# A minibinder for a Catenuloplanes zinc ribbon-like protein

The target is an RNA-binding Zn ribbon-like protein from Catenuloplanes. Its site lies near the C-terminal end and consists largely of loops, which offer backbone groups, charged side chains and a tryptophan.

Target sequence: MREKIPDGLALVAAFANTVDVEAGTDELADVDGLRRWLAAHGHDGPAGDAELAHVRDFRAALRDEIAAHHDQPATTPHRETATRHAEAASRHEAATQPGDGKASQPAAHHDGAAPAAQRDGAAPATQPGGDVRTGEQAGARARLNAHARGVPVRVALDLGGVRLEAAGASGVESLLGALLAELLLAERDGVWRRLKICDAETCREAFYDWSKNSSRRWCSMGVCGNRSKTRAYRVRRRES

The binder is an 80-residue protein with three helices.

Starting sequence: MSEEELDERETELTIQMFELSEEIGDLDVDQEEFSRILSEFSYVQNNPDEMTSEERVERYEKILEKLQKVHEEGLEREAQ

The predicted pose of the binder on its target:
Amino acid sequence: MREKIPDGLALVAAFANTVDVEAGTDELADVDGLRRWLAAHGHDGPAGDAELAHVRDFRAALRDEIAAHHDQPATTPHRETATRHAEAASRHEAATQPGDGKASQPAAHHDGAAPAAQRDGAAPATQPGGDVRTGEQAGARARLNAHARGVPVRVALDLGGVRLEAAGASGVESLLGALLAELLLAERDGVWRRLKICDAETCREAFYDWSKNSSRRWCSMGVCGNRSKTRAYRVRRRES
Amino acid sequence: MSEEELDERETELTIQMFELSEEIGDLDVDQEEFSRILSEFSYVQNNPDEMTSEERVERYEKILEKLQKVHEEGLEREAQ
Repeated sequence: MREKIPDGLALVAAFANTVDVEAGTDELADVDGLRRWLAAHGHDGPAGDAELAHVRDFRAALRDEIAAHHDQPATTPHRETATRHAEAASRHEAATQPGDGKASQPAAHHDGAAPAAQRDGAAPATQPGGDVRTGEQAGARARLNAHARGVPVRVALDLGGVRLEAAGASGVESLLGALLAELLLAERDGVWRRLKICDAETCREAFYDWSKNSSRRWCSMGVCGNRSKTRAYRVRRRES
Repeated sequence: MSEEELDERETELTIQMFELSEEIGDLDVDQEEFSRILSEFSYVQNNPDEMTSEERVERYEKILEKLQKVHEEGLEREAQ
């Protein structure tokens, strides 16, 4: 049963999944791809080689941050936390749509039964230092923050509530602002650490961990993707 | 076993281990033990050239046994 990404993480997940390691494709391979992706997600605007390099570096840092979540288990009950986040994201979406216009796209959907969330082992707020994984987290977060500097976001108030939104004029700056706003709200609401990168090196798809104990390391597609790459490699070697 | 038979067995084992790990993810289990088993599985999966196909299959069979034990313990806890 395939589980969907919560609506409040849809843009982050879609952005992280613009690279497909199994297929060997990248929606952000060149400037034209970036421009198409920006337009498709409501962030249309000019973009050249510098913007492409910046967005690709941001994607790499973001994926590294998400990958580190395997070592940072969520500490709050999954279903209750995810429900609160989805409701807040829905209020945000409703408040920002003054007419027709931009559809968020594309969402992976899954209508499966929601498993009951249950307690994880409590981890205290951490101090710096300790082991190699702590240093890797700090490195990924520091790289992500370096790309976030100067990206404008703003607080918006209306009848739907209070929300964060991108304040950049358009294009890459607008995209990065929206991604950072999604990240901030997801982290505040305790769902950020459930967004993960598949641990199979042949897959690396971003997915959401709905498991009760926040223990999944692989996406639901990781088994098939891993086998397919291995099988394709063996076929190519025999044919050469 | 032939290389084709080993590849087929490896595929079967990995499917079983992924499905079982997903089921265990919804149970109350010893998280440190489960995490260690998953780390071992991930290591073998991501380093296939460090062992022969026969060695990988043997490793996966042992990992599956460990997962089955954790799964059964989790089911027993749920029944209480």

Every structure and binding outcome here is a prediction, with no affinity measurement behind it. Each mutant is built from, and compared with, the best design so far, called the incumbent.

At the start, the end of binder helix 1 and the following loop hydrogen-bond to target Lys212 and Asn213. Helix 2 runs past target Ser215, Arg217 and Trp218 and reaches the loop from Asp199 to Glu201.

## Helix 1 and the Lys212 loop

The sequence containing T11Q is predicted to bind about as tightly as the start, which remains the incumbent. Binder Thr11, in helix 1, has no steady target contact. The longer glutamine only grazes target Ser228 in a shifted pose, apparently too little to matter.

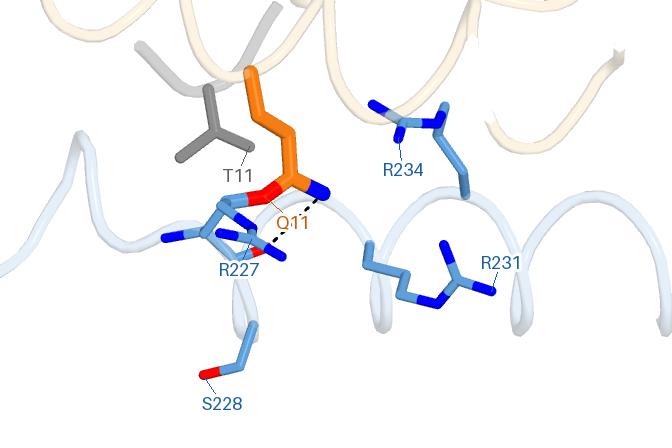
T11Q is shown with the old side chain in gray, the new one in orange, and target Arg227, Ser228, Arg231 and Arg234 in blue. The close-ups each come from a single predicted structure, whose polar contacts are dashed; the text goes by what most predictions agree on, which may be fewer bonds.

D26P seems to hurt predicted binding badly and is dropped. Binder Asp26, at the end of helix 1, hydrogen-bonds to the backbone of target Lys212, whereas the mutant cannot be placed reliably. Proline lacks that bonding ability and restricts the backbone, which may also disturb the neighbors holding target Asn213.

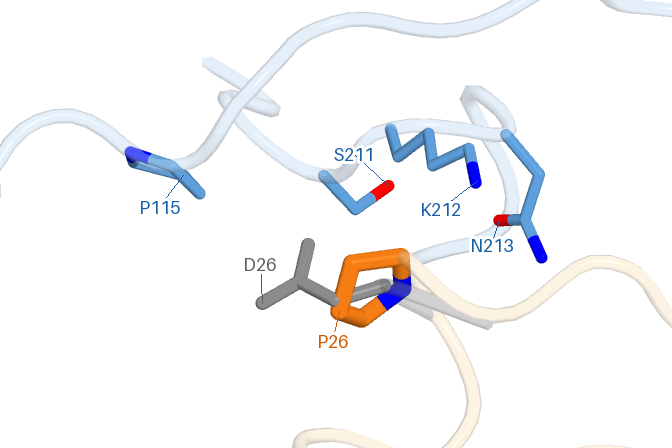
D26P is laid onto the earlier pose, beside target Pro115, Ser211, Lys212 and Asn213.

## The Trp218 patch and the binder's N-terminus

Set against the incumbent, F41V comes out worse in prediction and is discarded. Binder Phe41, in helix 2, rests against target Trp218; with valine, no dependable pose emerges. A short, branched side chain probably cannot cover the indole ring as phenylalanine does.

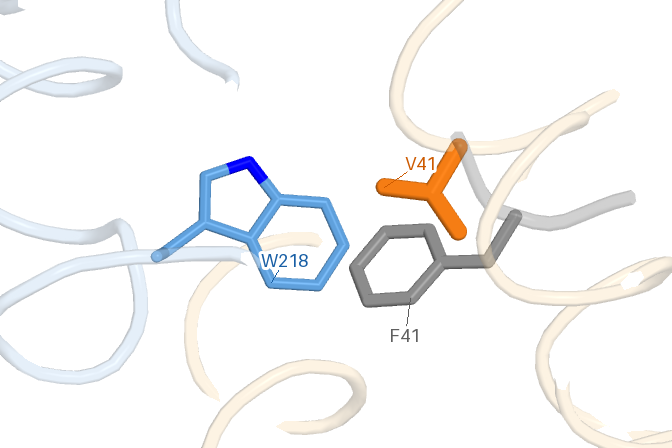
F41V is shown next to target Trp218.

Basically, E4V leaves predicted binding about where it is, so the incumbent stands. Neither glutamate nor valine at this early position in helix 1 makes steady contact with the target, which fits the indifference to so different a side chain.

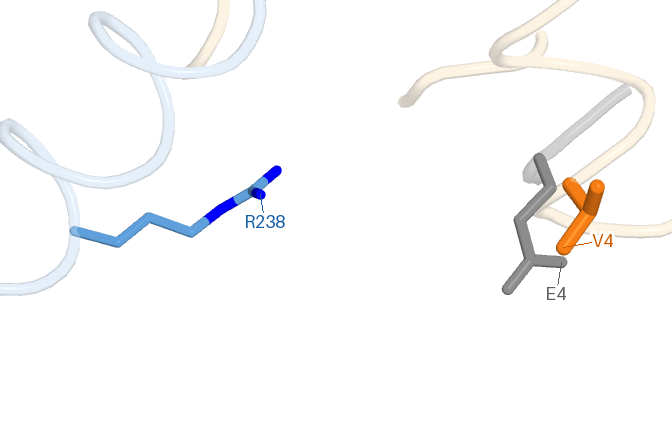
E4V is shown with target Arg238.

## Helix 2 and the Asp199 loop

N46G in the binder, compared with the incumbent, produces looser predicted binding and is not kept. Binder Asn46, late in helix 2, hydrogen-bonds to the backbone of target Asp199 and Glu201 and lies against Glu201. The mutant's placement is uncertain. Glycine has no side chain to make those bonds, a likely cause of the decline.

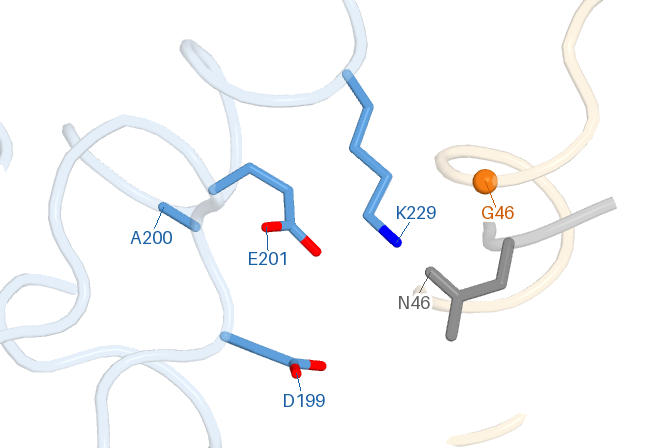
N46G is shown with target Asp199, Ala200, Glu201 and Lys229.

The sequence containing Q45F is predicted to bind more tightly and becomes the incumbent. Binder Gln45, in helix 2, hydrogen-bonds to target Trp218, while Phe45 instead sits against target Ala200. Burying nonpolar surface plausibly repays the lost bond, since polar groups must give up water to bond with each other and often gain little overall.

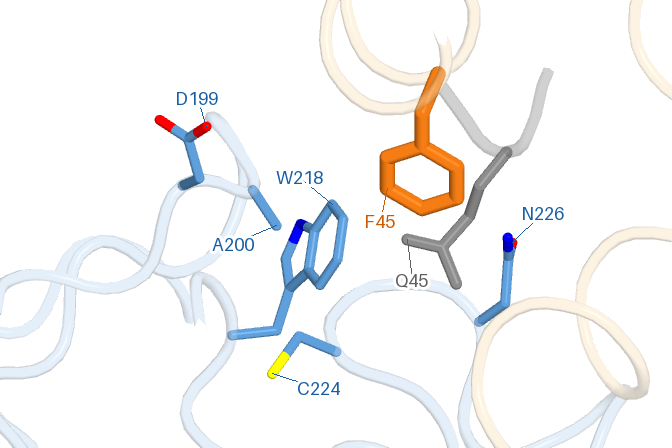
Q45F is shown among target Asp199, Ala200, Trp218, Cys224 and Asn226.

## Around Ser215, Ser228 and Arg217

The double swap F34L/F41Y seems to hurt modelled binding severely, and neither change is kept. In helix 2, binder Phe34 leans on target Ser215, but Leu34 only brushes Ser215 and Asn213. Binder Tyr41 still meets target Trp218, as Phe41 does. The pose moves: binder Thr14 gains a hydrogen bond to target Asn226, while binder Gly25 loses a backbone hydrogen bond to target Asn213. Poorer packing by leucine or tyrosine's added hydroxyl could be responsible, and this mutant cannot separate them.

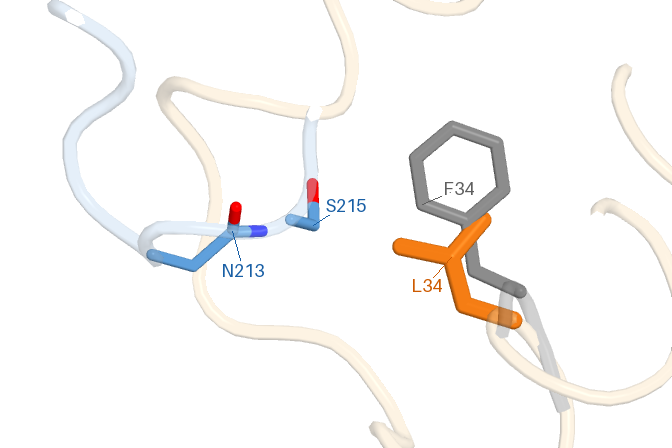
The F34L swap is shown with target Asn213 and Ser215.

Against the incumbent, T14I is computed to be far worse and is rejected. Binder Thr14, in helix 1, has no steady partner on the target, and Ile14 scarcely reaches target Ser228 in an altered pose. These contacts do not explain so large a loss.

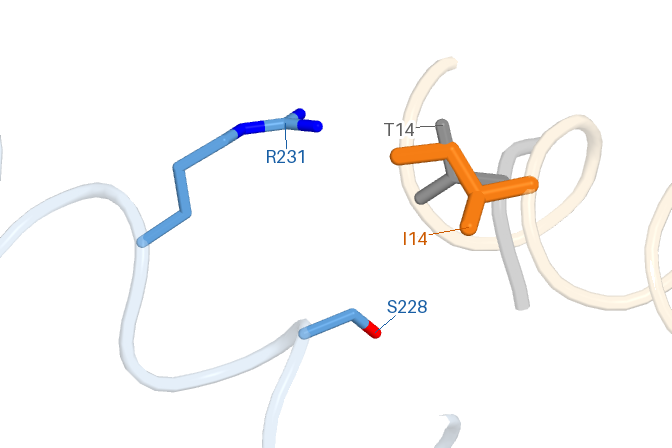
T14I is shown with target Ser228 and Arg231.

In short, L38F/S39P pushes predicted binding sharply downward, so the incumbent stays. Binder Leu38 nestles against target Arg217 and Trp218, and binder Ser39 hydrogen-bonds to Arg217. The mutant has no trustworthy placement. Proline may break helix 2 in its middle, and phenylalanine may crowd the space that leucine fills, but neither can be blamed individually.

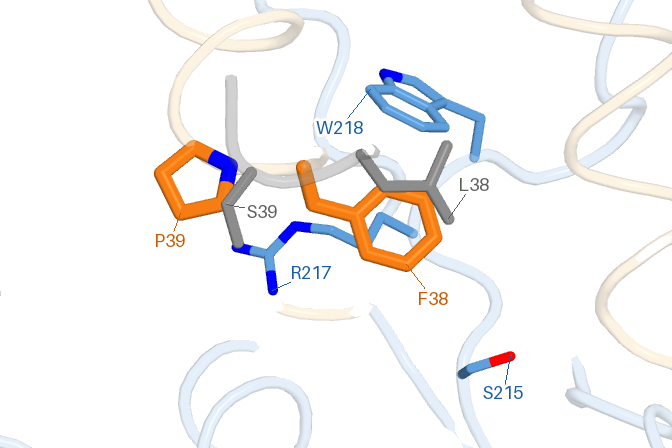
L38F/S39P is shown with target Ser215, Arg217 and Trp218.

## Along the loop from Lys212 to Arg217

F34H, compared with the incumbent, produces looser modelled binding and is set aside. Where binder Phe34 presses on target Ser215, His34 only skims Ser215 and Asn213. The binder repositions, bringing its Asp7 against target Arg234 and its Phe18 against target Asn226. The smaller, more polar ring probably packs less well, and the new contacts do not appear to compensate.

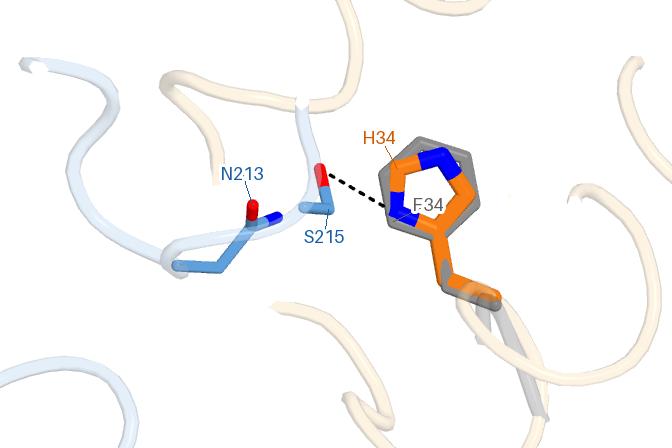
F34H is shown by target Asn213 and Ser215, with the old binder laid onto the new pose.

The sequence containing D26W is expected to bind more loosely and is not carried forward. Binder Asp26's hydrogen bond to the target Lys212 backbone gives way to tryptophan packing against target His85, Trp210 and Ser211. The pose changes, and binder Leu38 picks up target Ser215. Taken with the proline result, this suggests that the specific polar bond is worth more here than added surface.

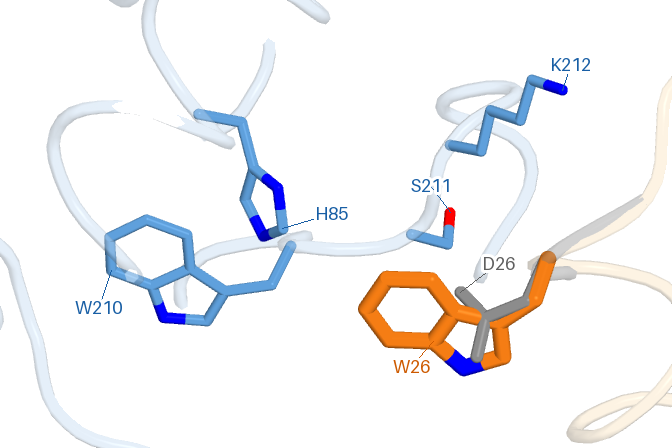
D26W is shown by target His85, Trp210, Ser211 and Lys212, with the old binder laid onto the new pose.

F34H/S39D seems to help predicted binding, and both swaps join Q45F in the incumbent. Binder His34 again makes only glancing contact with target Ser215, where Phe34 packs. Binder Asp39 turns serine's hydrogen bond with target Arg217 into a salt bridge, and binder Gln31 gains a hydrogen bond to the target Asn213 backbone. Because F34H alone does worse on the same background, the gain points to S39D, whose negative carboxylate suits the positive arginine. Whether Asp39 would do as well alongside Phe34 is untested.

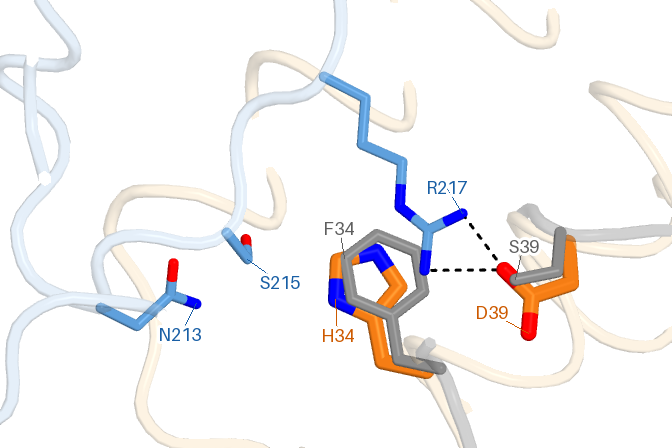
F34H/S39D is shown with target Asn213, Ser215 and Arg217.

## The Asp199 loop and the margins of the interface

Relative to this incumbent, N46Q is predicted to be far worse and is discarded. Binder Asn46 bonds to the backbone of target Asp199 and Glu201, but the glutamine mutant finds no reliable pose. Glutamine offers the same amide one methylene farther out. Since glycine also loses ground, the position seems to need both the amide and asparagine's particular reach.

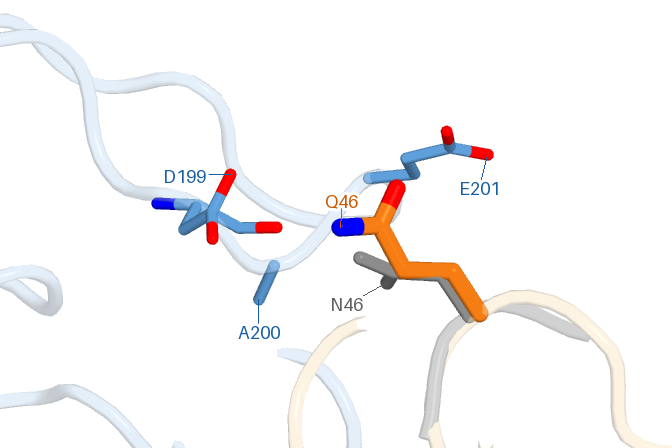
N46Q is laid onto the earlier pose, beside target Asp199, Ala200 and Glu201.

Basically, E72Q pushes predicted binding upward, and it enters the incumbent. Binder position 72 lies in helix 3, where neither glutamate nor glutamine steadily touches the target. The swap removes a negative charge, but the contacts offer no explanation for the gain.

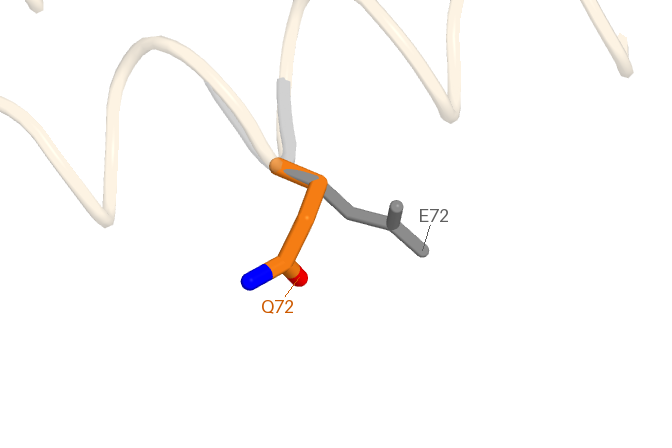
E72Q is shown with the old binder laid onto the new pose and no target residue close enough to draw.

T14I, compared with the updated incumbent, produces looser predicted binding and is dropped. Unlike binder Thr14, Ile14 settles against target Ser228, but the pose shifts and binder Phe18 loses its contact with target Val223. Isoleucine here displaces the binder on both backgrounds, which may cost more than the new contact returns.

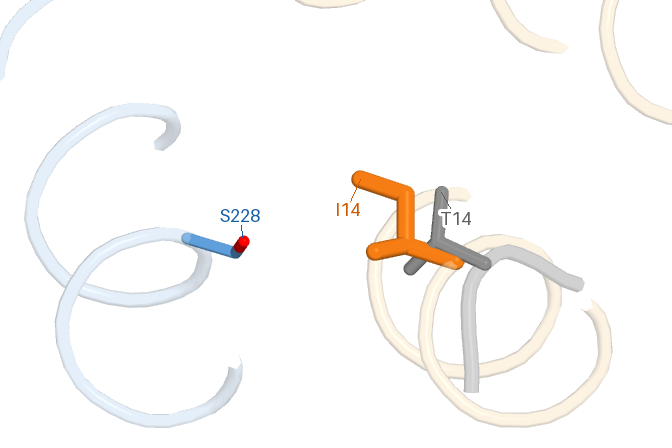
T14I is shown beside target Ser228.

## The interface as a whole

The best design carries S39D, F34H, Q45F and E72Q. It is predicted to bind far better than the start, and its interface is modelled with confidence.

Final sequence: MSEEELDERETELTIQMFELSEEIGDLDVDQEEHSRILDEFSYVFNNPDEMTSEERVERYEKILEKLQKVHQEGLEREAQ

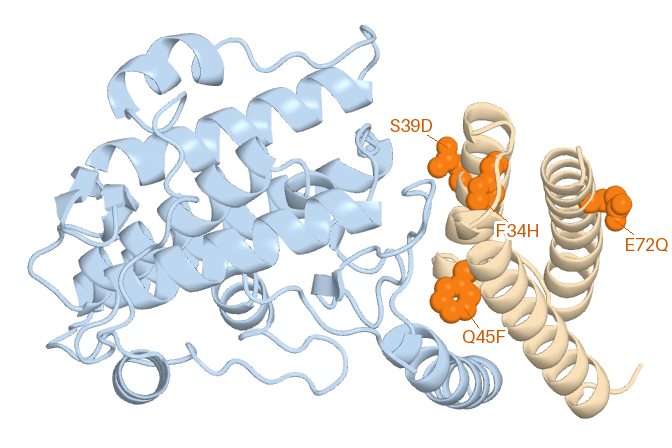
The final complex shows the target in pale blue and the binder in pale orange, with side chains that differ from the start as orange spheres.

The predictions favor nonpolar packing flanked by precise polar contacts. Binder Phe18, Leu38 and Phe41 gather around target Trp218, with Phe18 also reaching target Val223, while an aromatic ring at binder position 45 covers target Ala200 and Asn226. On one flank, binder Ser42 hydrogen-bonds to target Asp199, and binder Asn46 to that loop's backbone. On the other, the backbone of binder Ile24, Gly25 and Leu27, together with the polar side chains of Asp26 and Gln31, holds target Lys212 and Asn213. Target Arg217 favors an acidic partner at binder position 39, supported by hydrogen bonds from binder Ser35.

In the binder, the predictions disfavor proline or tryptophan at 26, valine at 41, glycine or glutamine at 46, isoleucine at 14, and histidine at 34 without Asp39, along with the pairs F34L/F41Y and L38F/S39P. They favor improving contacts within the existing pose over gaining new ones that move the binder.